The target is a response regulator from Sphingomonadaceae; the sequence may be one domain of it. The binder is a nanobody of 122 residues. Both chains are numbered sequentially, so nanobody numbers may differ from antibody schemes.

Target: MSIERVLIVEDEPLIAMMLEDFLEMLGKQLAGTCDTVQSALATIADERPDAAILDINLSGGEKSWAVADALAAAGIPFVLSSGGDEVTDGHADRPRLTKPYTMDGVEKALAALDT
Starting binder: QVQLVESGGGSAQPGGSLRLSCAVSGSSFLIFEMGWFRQAPGKQRELVARINRIDNSTNYADSVKGRFTISRDNGWNTVYLQSNSLKPEDSAVYYCNVKRLHLLLGITEDYWGQGTQVTVSS

Computed backbone of the complex, before any changes:
Amino acid sequence: MSIERVLIVEDEPLIAMMLEDFLEMLGKQLAGTCDTVQSALATIADERPDAAILDINLSGGEKSWAVADALAAAGIPFVLSSGGDEVTDGHADRPRLTKPYTMDGVEKALAALDT
Amino acid sequence: QVQLVESGGGSAQPGGSLRLSCAVSGSSFLIFEMGWFRQAPGKQRELVARINRIDNSTNYADSVKGRFTISRDNGWNTVYLQSNSLKPEDSAVYYCNVKRLHLLLGITEDYWGQGTQVTVSS
């Protein structure tokens, strides 16, 4: 029932590590940290996370919508993370995180996923 | 507390291969670098290979370039060393090394495995 194992999909290493630091301080486990769509899809299949924090924009201009679709299909709740703007393509009702992140913001976004 | 568990060592013939693994026990949070070092009797511990998360770089000792490949899993829980075309000179105790960076606290942590013996017959 509670969120325990969180997947991070984020292409900036220092941002990903900051999110990891927040998750550790919140007592969560890391299902994985992925910087590409391909690695995120593999990790969803292999590690079966309870939740995800999903950055909309990945490196090279790649959008993470394939990952969002896979999470939705697997019934895994997720938060969309962005630089402050666009939402999209069937996922507009997901909780949002806006950079720069805070521990309070991450905690509240994860709490919004808990059902 | 982070613990490192090494495996995959042992004996090989010249020209053979071994795959070393090092698993992070406990939390793999905040890992920014993983690597392998080795120490032969009477020698100092030397870098074999490392992989850095922050700049996506790998580094190899000149003596292993083209023969050894460092890799890791997607979650930075396990680092591997694929050791091909082994030579008697590669005989050593191989140590896994993992570095963590606590960005919010400004603290760096350095962890070492217990070592696994690699022996290549002469």

All structures and outcomes here are computed, not measured, so real experiments could disagree with any binding effect described.

The starting design sits on a helical face of the target, next to the loop at target Lys28 to Leu30. In CDR1, Phe29 lies against target Glu20, Leu23, Glu24, Gln29 and Leu30, Leu30 makes a backbone hydrogen bond to target Glu20, and Phe32 covers target Met17. In CDR2, Arg53 forms a salt bridge with target Glu20 and Ile54 meets target Leu14. In CDR3, Arg100 forms a salt bridge with target Glu24, Leu101 and Leu103 rest on target methionines, and Leu104 meets target Asp21 and Phe22. The site is therefore greasy in places and acidic in others. Each mutant below is built on the template, the best design so far.

## Arg53Val/Leu101Val

The Arg53Val/Leu101Val mutant is a drop: it is predicted to bind the target far worse. In the template, Arg53 pairs with target Glu20 and touches target Met17, which Leu101 also covers. The model finds no reliable placement for either valine. Valine carries no charge, so losing the partner for Glu20 is a likely part of the cost. The template stays.

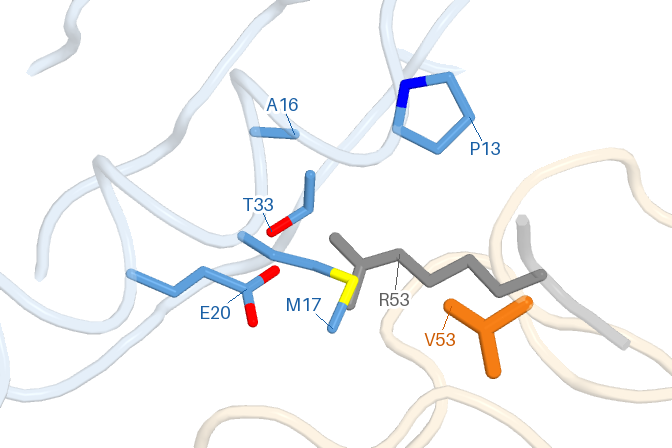
Arg53Val and Phe-free surroundings near target Met17 and Glu20, with the old side chain gray, the new one orange and target residues blue. Each close-up shows one of several predicted models, with close polar atoms joined by dashes; the text counts only contacts that most of the models share.

## Phe29Met/Phe32Met

With Phe29Met/Phe32Met in place, the target is engaged worse than by the template, according to the model. Both residues sit in CDR1: Phe29 spans target Glu20, Leu23, Glu24, Gln29 and Leu30, while Phe32 covers target Met17. Neither methionine is placed with confidence. Methionine is greasy but not aromatic, so the loss of two rings may be what hurts. The template stays.

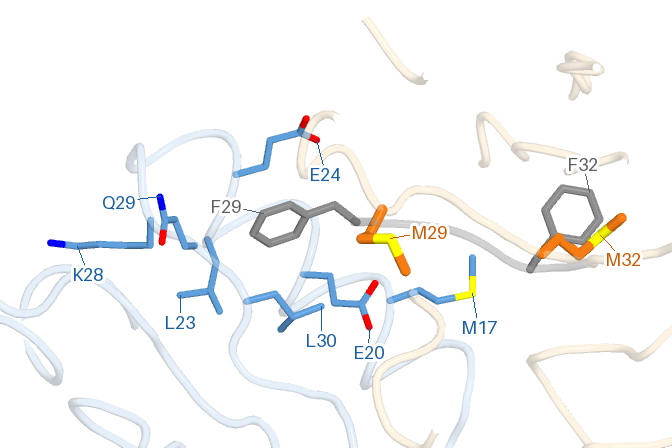
Phe29Met and Phe32Met, laid onto the earlier pose, near target Met17, Glu20, Glu24 and Leu30.

## Ser28Thr/Ile54Leu

Under Ser28Thr/Ile54Leu, the predicted affinity moves downward. Ser28 in CDR1 only grazes target Leu30, and Ile54 in CDR2 sits against target Leu14. Both replacements are chemically mild, yet neither new side chain has a trustworthy position. The contacts leave the cause open, and the template stays.

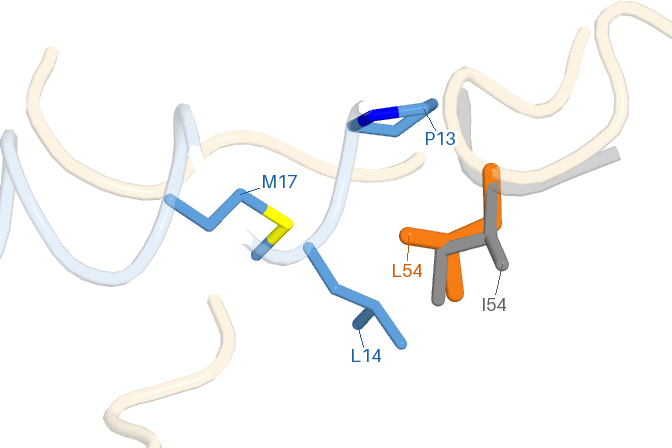
Ile54Leu near target Pro13, Leu14 and Met17.

## Ser27Leu/Phe29Ile

Scored the Ser27Leu/Phe29Ile mutant; the computed verdict is strongly detrimental. Ser27 in CDR1 has only a faint contact with target Glu24, whereas Phe29 has its broad contact with the target's helix and loop. The modelled pose is too uncertain to say where the new side chains go. Isoleucine is greasy but has no ring, which may matter at position 29. The template stays.

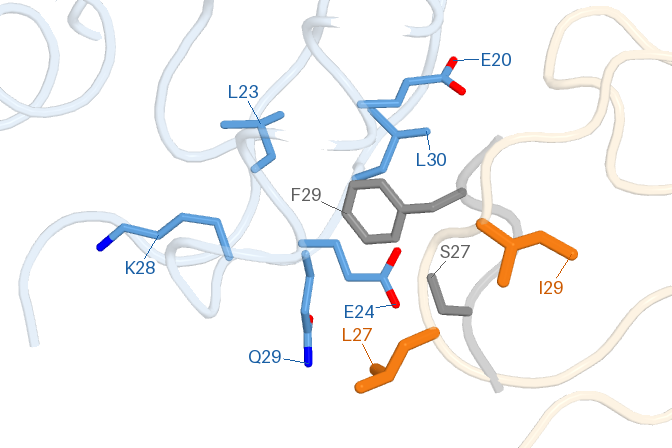
Ser27Leu and Phe29Ile near target Glu20, Glu24, Gln29 and Leu30.

## Phe29Tyr/Ile54Val/Leu101Arg

The Phe29Tyr/Ile54Val/Leu101Arg mutant is a keeper, predicted to bind the target better. The pose shifts. Tyr29 keeps only target Glu20 and Leu30, Val54 still covers target Leu14, and Arg101 just grazes target Met17. Ser28 now hydrogen-bonds to the backbone of target Leu30 and, through its own backbone, to target Thr33. Binder Leu30 leaves target Glu20 and Asp21, and Arg53 leaves target Met17. A positive charge at 101 may suit this acidic surface, but the three replacements are not separated. All three carry forward into the new template.

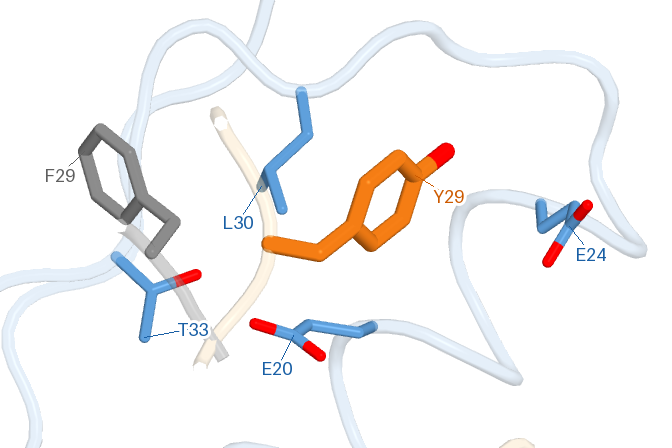
Phe29Tyr, with the old binder laid onto the new pose, near target Glu20, Glu24, Leu30 and Thr33.

## His102Ser/Leu104Gly/Thr108Glu

With His102Ser/Leu104Gly/Thr108Glu in place, the target is engaged far worse than by the template, by prediction. All three positions are in CDR3. His102 hydrogen-bonds to target Glu24, Leu104 rests on target Asp21 and Phe22 and makes a backbone hydrogen bond to Asp21, and Thr108 has no lasting contact. None of the replacements is placed reliably. Glycine has no side chain to cover Phe22, a plausible reason for the loss. The template stays.

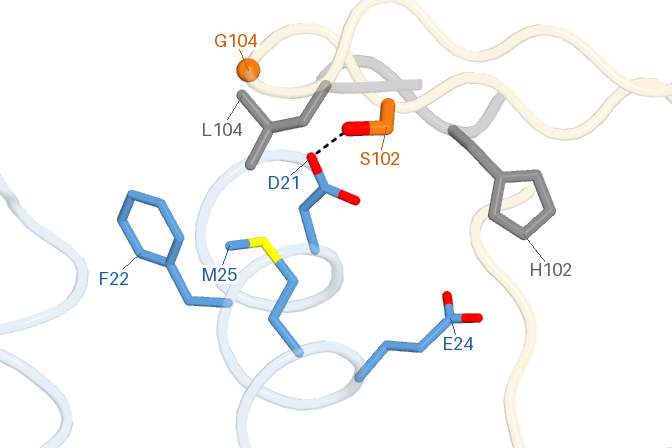
His102Ser and Leu104Gly near target Asp21, Phe22, Glu24 and Met25.

## Ser28Asn/Tyr29His

Under Ser28Asn/Tyr29His, the modelled affinity moves downward. His29 touches more of the target than Tyr29 did, reaching Glu20, Glu24, Gln29 and Leu30. Asn28, however, merely brushes target Leu30, without the hydrogen bonds of Ser28. Arg53 also loses a salt bridge with target Asp35, and His102 its hydrogen bond to target Glu24. Losing several polar links together may outweigh the added packing. The template stays.

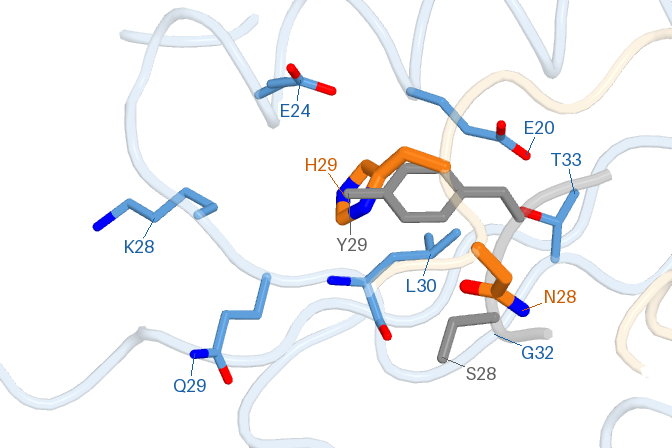
Ser28Asn and Tyr29His near target Glu20, Glu24, Gln29, Leu30 and Thr33.

## Tyr29Met/Leu30Asn

Scored the Tyr29Met/Leu30Asn mutant; the predicted verdict is detrimental. Met29 moves off target Glu20 and onto target Glu24, Gln29 and Leu30. Asn30 keeps the backbone hydrogen bond to target Glu20 and adds side-chain hydrogen bonds to target Asp21 and Glu24, but gives up Leu30's packing on target Pro13, Met17 and Thr33. Arg53 regains Met17 and Glu20, while Ser28 loses its links to target Leu30 and Thr33. The missing ring at 29 may contribute; the new polar contacts do not make up the difference. The template stays.

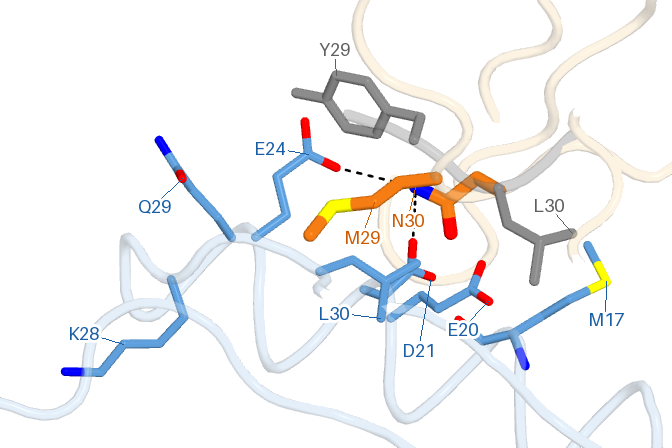
Tyr29Met and Leu30Asn, with the old binder laid onto the new pose, near target Met17, Glu20, Asp21 and Glu24.

## Tyr29His/Leu103Tyr

The Tyr29His/Leu103Tyr mutant is a drop, expected to bind the target far worse. Leu103 in CDR3 nestles against target Leu14, Met17 and Met18 and makes a backbone hydrogen bond to target Asp21; Tyr29 touches target Glu20 and Leu30. No dependable pose emerges for the pair. Tyrosine is bulkier and more polar than leucine, so it may fit poorly among those greasy side chains. The template stays.

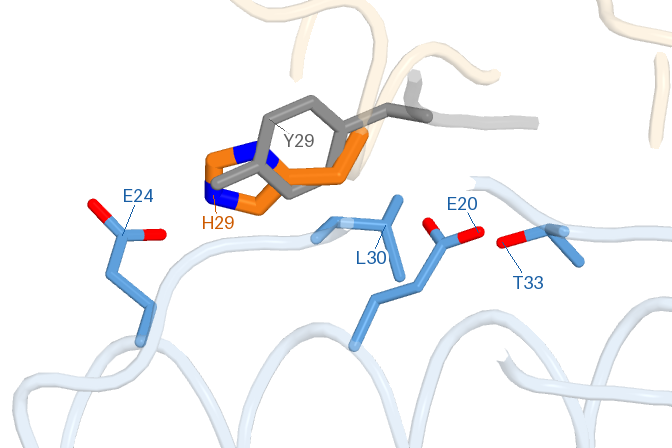
Tyr29His near target Glu20, Glu24, Leu30 and Thr33.

## Tyr29Trp/Arg100His/Leu104Ile

With Tyr29Trp/Arg100His/Leu104Ile in place, the target is engaged far worse than by the template, the model suggests. Here Arg100 holds a salt bridge with target Glu24, and Leu104 covers target Asp21 and Phe22. The replacements have no well-defined positions. Histidine is shorter than arginine and often uncharged, so a weakened pairing with Glu24 is one likely cost. The template stays.

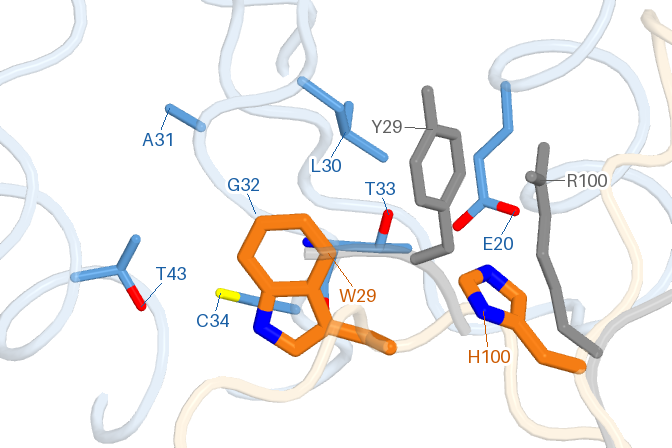
Tyr29Trp and Arg100His, laid onto the earlier pose, near target Glu20, Leu30 and Thr33.

## Tyr29Asp/Phe32His

Under Tyr29Asp/Phe32His, the predicted affinity moves sharply downward. Tyr29 borders target Glu20 and Leu30, and Phe32 rests on target Met17. The model cannot place either new side chain convincingly. Aspartate brings a negative charge towards an already negative Glu20, and the two would probably repel. The template stays.

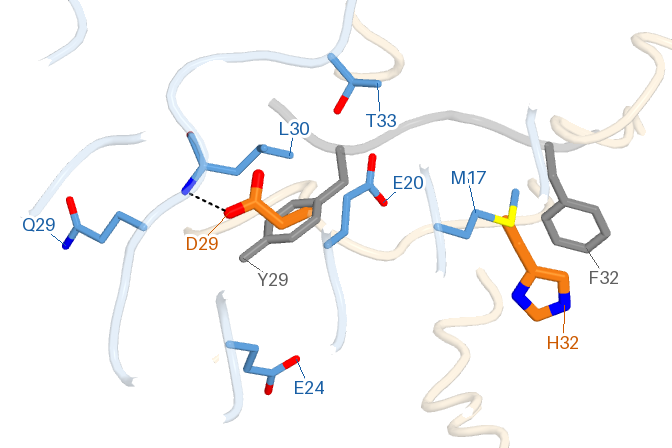
Tyr29Asp and Phe32His near target Met17, Glu20, Glu24 and Leu30.

## Leu30Gly/His102Ser

Scored the Leu30Gly/His102Ser mutant; the computed verdict is beneficial. Gly30 drops the packing on target Pro13, Met17 and Thr33 but keeps the backbone hydrogen bond to target Glu20. Ser102 hydrogen-bonds to target Asp21, where His102 had used Glu24. The pose shifts: Tyr29 adds target Glu24 and a hydrogen bond to the backbone of target Lys28, and Arg53 again covers Met17, while Ser28 loses its links to Leu30 and Thr33. Two smaller side chains may make room for this arrangement. Both replacements join the template, their separate shares unknown.

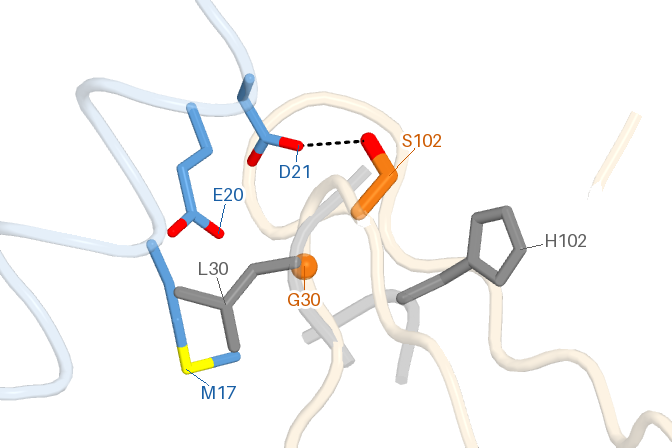
Leu30Gly and His102Ser, with the old binder laid onto the new pose, near target Met17, Glu20 and Asp21.

## Val54Ile/Leu104Glu

The Val54Ile/Leu104Glu mutant is a drop, predicted to bind the target far worse. Val54 covers target Leu14, and the replacement restores the isoleucine of the starting design. Leu104 lies on target Met18, Asp21 and Phe22. Neither new residue gets a credible position. Glutamate would put a negative charge beside Asp21 and a polar group against Phe22, a likely source of trouble. The template stays.

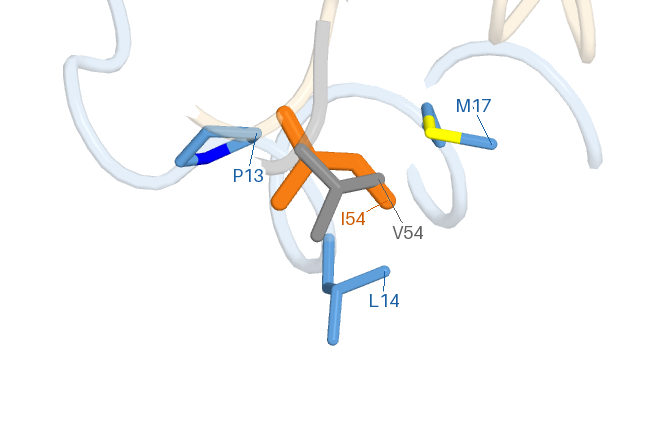
Val54Ile, laid onto the earlier pose, near target Pro13, Leu14 and Met17.

## Thr58Ile/Thr108Glu

With Thr58Ile/Thr108Glu in place, the target is engaged better than by the template, in the model's estimate. Position 58 is in CDR2 and 108 in CDR3, and neither has a lasting target contact before or after. The contacts do not explain the gain. Both replacements carry forward.

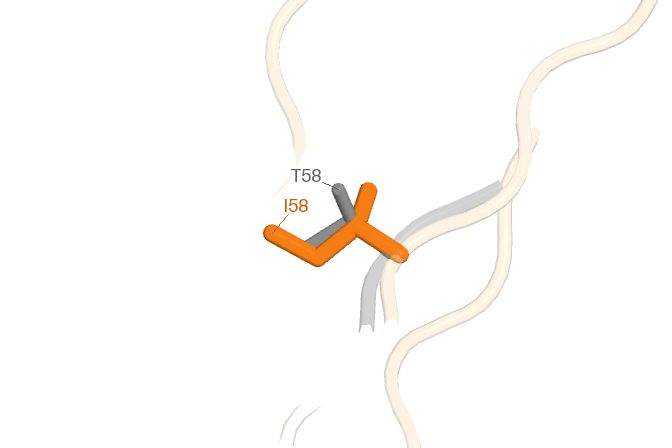
Thr58Ile, with no target residue close enough to be drawn.

## Ser27His/Leu104Gly

Under Ser27His/Leu104Gly, the modelled affinity moves sharply downward. In the current template, Ser27 hydrogen-bonds to the backbone of target Leu30; His27 finds no stable partner. Gly104 retains the backbone hydrogen bond to target Asp21 but loses the packing on Asp21, Phe22 and Met25. The backbone link alone seems not to replace leucine's greasy bulk, though His27 may share the blame. The template stays.

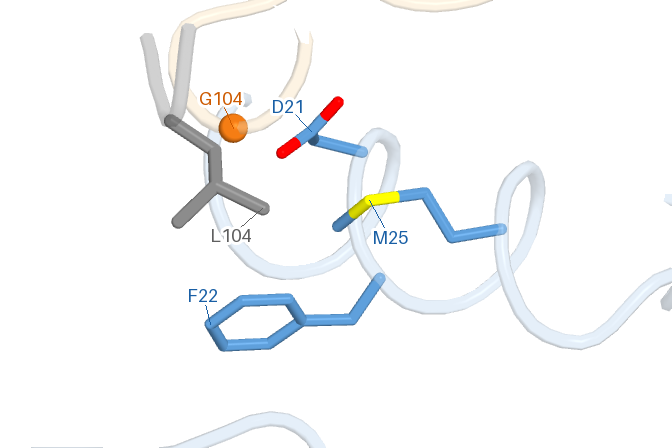
Leu104Gly near target Asp21, Phe22 and Met25.

## Ser27Pro/Gly30Lys/Arg53Tyr

Scored the Ser27Pro/Gly30Lys/Arg53Tyr mutant; the predicted verdict is strongly detrimental. The template's Ser27 holds target Leu30, Gly30 makes its backbone hydrogen bond to target Glu20, and Arg53 pairs with Glu20 and covers target Met17. The replacements cannot be positioned with any assurance. Tyrosine lacks arginine's positive charge, so Glu20 probably loses its salt bridge. The template stays.

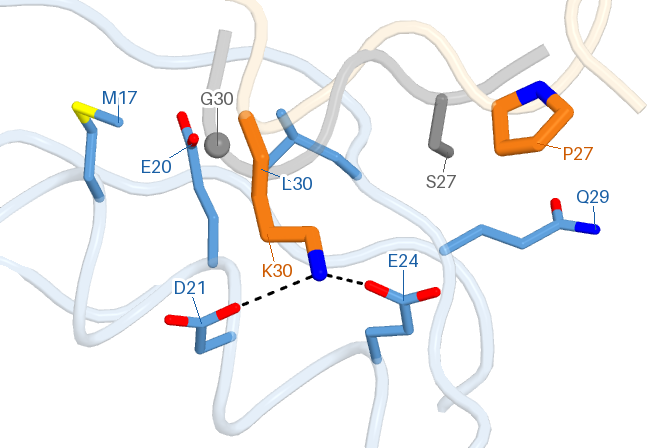
Ser27Pro and Gly30Lys near target Met17, Glu20, Asp21, Glu24 and Leu30.

## Val54Met/Arg100Ala/Ser102Thr

The Val54Met/Arg100Ala/Ser102Thr mutant is a drop, expected to bind the target far worse. Met54 keeps target Leu14 and adds Pro13, but Ala100 has no steady partner, and Thr102 only skims target Asp21 and Glu24. Ser27 also releases target Leu30. A new salt bridge from framework Arg72 to target Asp35 does not rescue the mutant. Alanine cannot pair with Glu24, which probably accounts for part of the loss. The template stays.

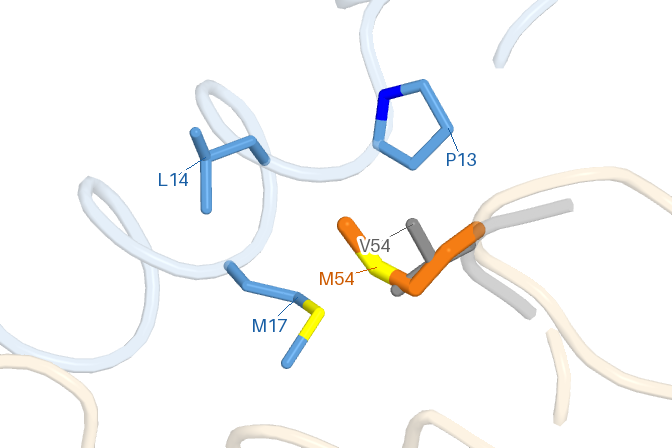
Val54Met near target Pro13, Leu14 and Met17.

## Tyr29Phe/Gly30Leu/Phe32Tyr

With Tyr29Phe/Gly30Leu/Phe32Tyr in place, the target is engaged about as well as by the template, by prediction. Phe29 makes only light contact with target Glu20, Leu30 and Thr33. Leu30 covers target Pro13, Met17 and Thr33 and keeps the backbone hydrogen bond to Glu20, and Tyr32 still rests on Met17. The pose shifts, with Ser28 gaining links to target Leu30 and Thr33 as Ser27 loses Leu30 and Arg53 loses Met17. Gains and losses may roughly cancel. Without a gain, the template stays.

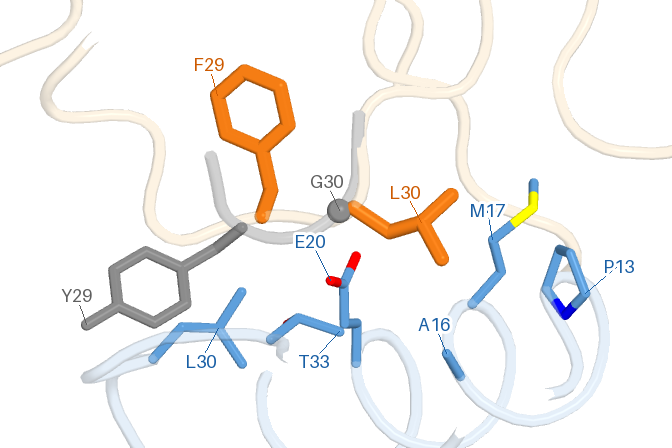
Tyr29Phe and Gly30Leu, with the old binder laid onto the new pose, near target Pro13, Met17, Glu20, Leu30 and Thr33.

## Ser28Ala/Gly30Asn/Arg101Ile

Under Ser28Ala/Gly30Asn/Arg101Ile, the predicted affinity moves downward. Asn30 keeps the backbone hydrogen bond to target Glu20 and adds packing and a hydrogen bond at target Asp21. Ala28 only brushes target Leu30, Ile101 keeps a faint touch on Met17 but none on Asp21, and Ser27 loses its packing on Leu30. Removing a positive charge near Asp21 may cost more than Asn30 adds. The template stays.

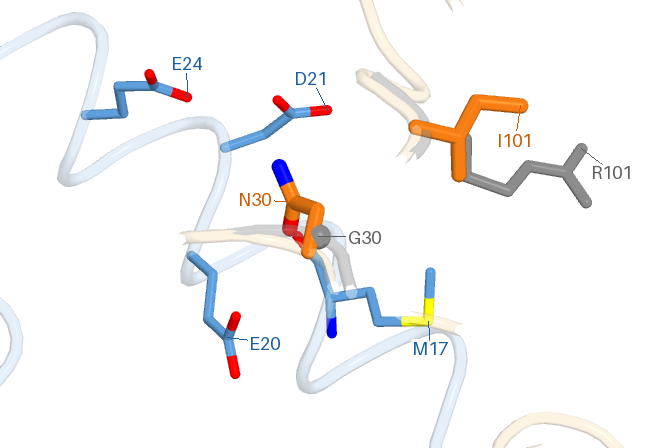
Gly30Asn and Arg101Ile near target Met17, Glu20, Asp21 and Glu24.

## The design that stands

The best design is the template from Thr58Ile/Thr108Glu. It carries Phe29Tyr, Leu30Gly, Ile54Val, Thr58Ile, Leu101Arg, His102Ser and Thr108Glu, and is predicted to bind far better than the start, through an interface modelled with moderate confidence.

Final binder: QVQLVESGGGSAQPGGSLRLSCAVSGSSYGIFEMGWFRQAPGKQRELVARINRVDNSINYADSVKGRFTISRDNGWNTVYLQSNSLKPEDSAVYYCNVKRRSLLLGIEEDYWGQGTQVTVSS

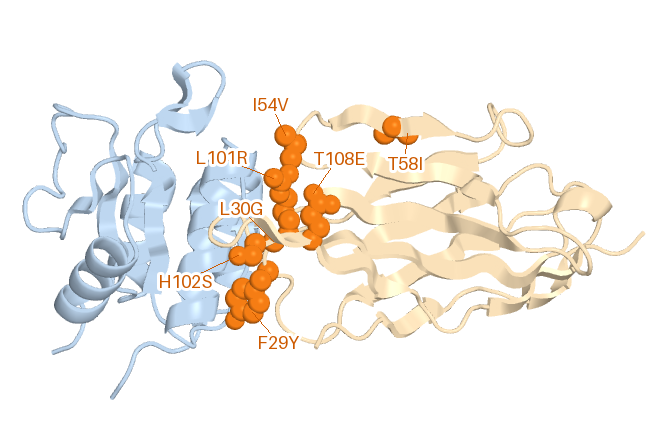
The whole final complex, target pale blue and binder pale orange, with the side chains that differ from the start as orange spheres.

## What this target wants from a binder

Every mutant combines replacements, so these lessons are what the predictions favor, not proven single effects.

The clearest preference is for positive charge facing the target's acidic residues. Arg53 pairs with target Glu20 and Arg100 with target Glu24; every mutant that replaces either is predicted far worse. Arg101 touches little, but it arrives in a favorable mutant and leaves in an unfavorable one. Negative side chains facing Glu20, Asp21 or Glu24 look best avoided.

CDR3 also needs greasy bulk. Leu104 covers target Phe22, and glycine, isoleucine and glutamate there all appear in far worse mutants. Leu103 seems to suit the nearby greasy side chains, though only tyrosine is tested against it. Ser102 can hydrogen-bond to target Asp21, but serine appears in both favorable and unfavorable company.

In CDR1, position 29 favors tyrosine, with phenylalanine tolerated in one mutant; methionine, isoleucine, histidine, tryptophan and aspartate all appear only in losing ones, so a ring alone is not enough. Position 32 accepts phenylalanine or tyrosine over target Met17. Position 30 works as glycine or leucine, its backbone holding Glu20, while asparagine and lysine fare poorly in company. Serines at 27 and 28 can hold target Leu30, and no replacement of either yields a gain.

In CDR2, a compact Val54 suits target Leu14; larger greasy residues there bring no gain over the template, though never alone. Ile58 and Glu108 help as a pair without touching the target, a reminder that contacts do not explain everything.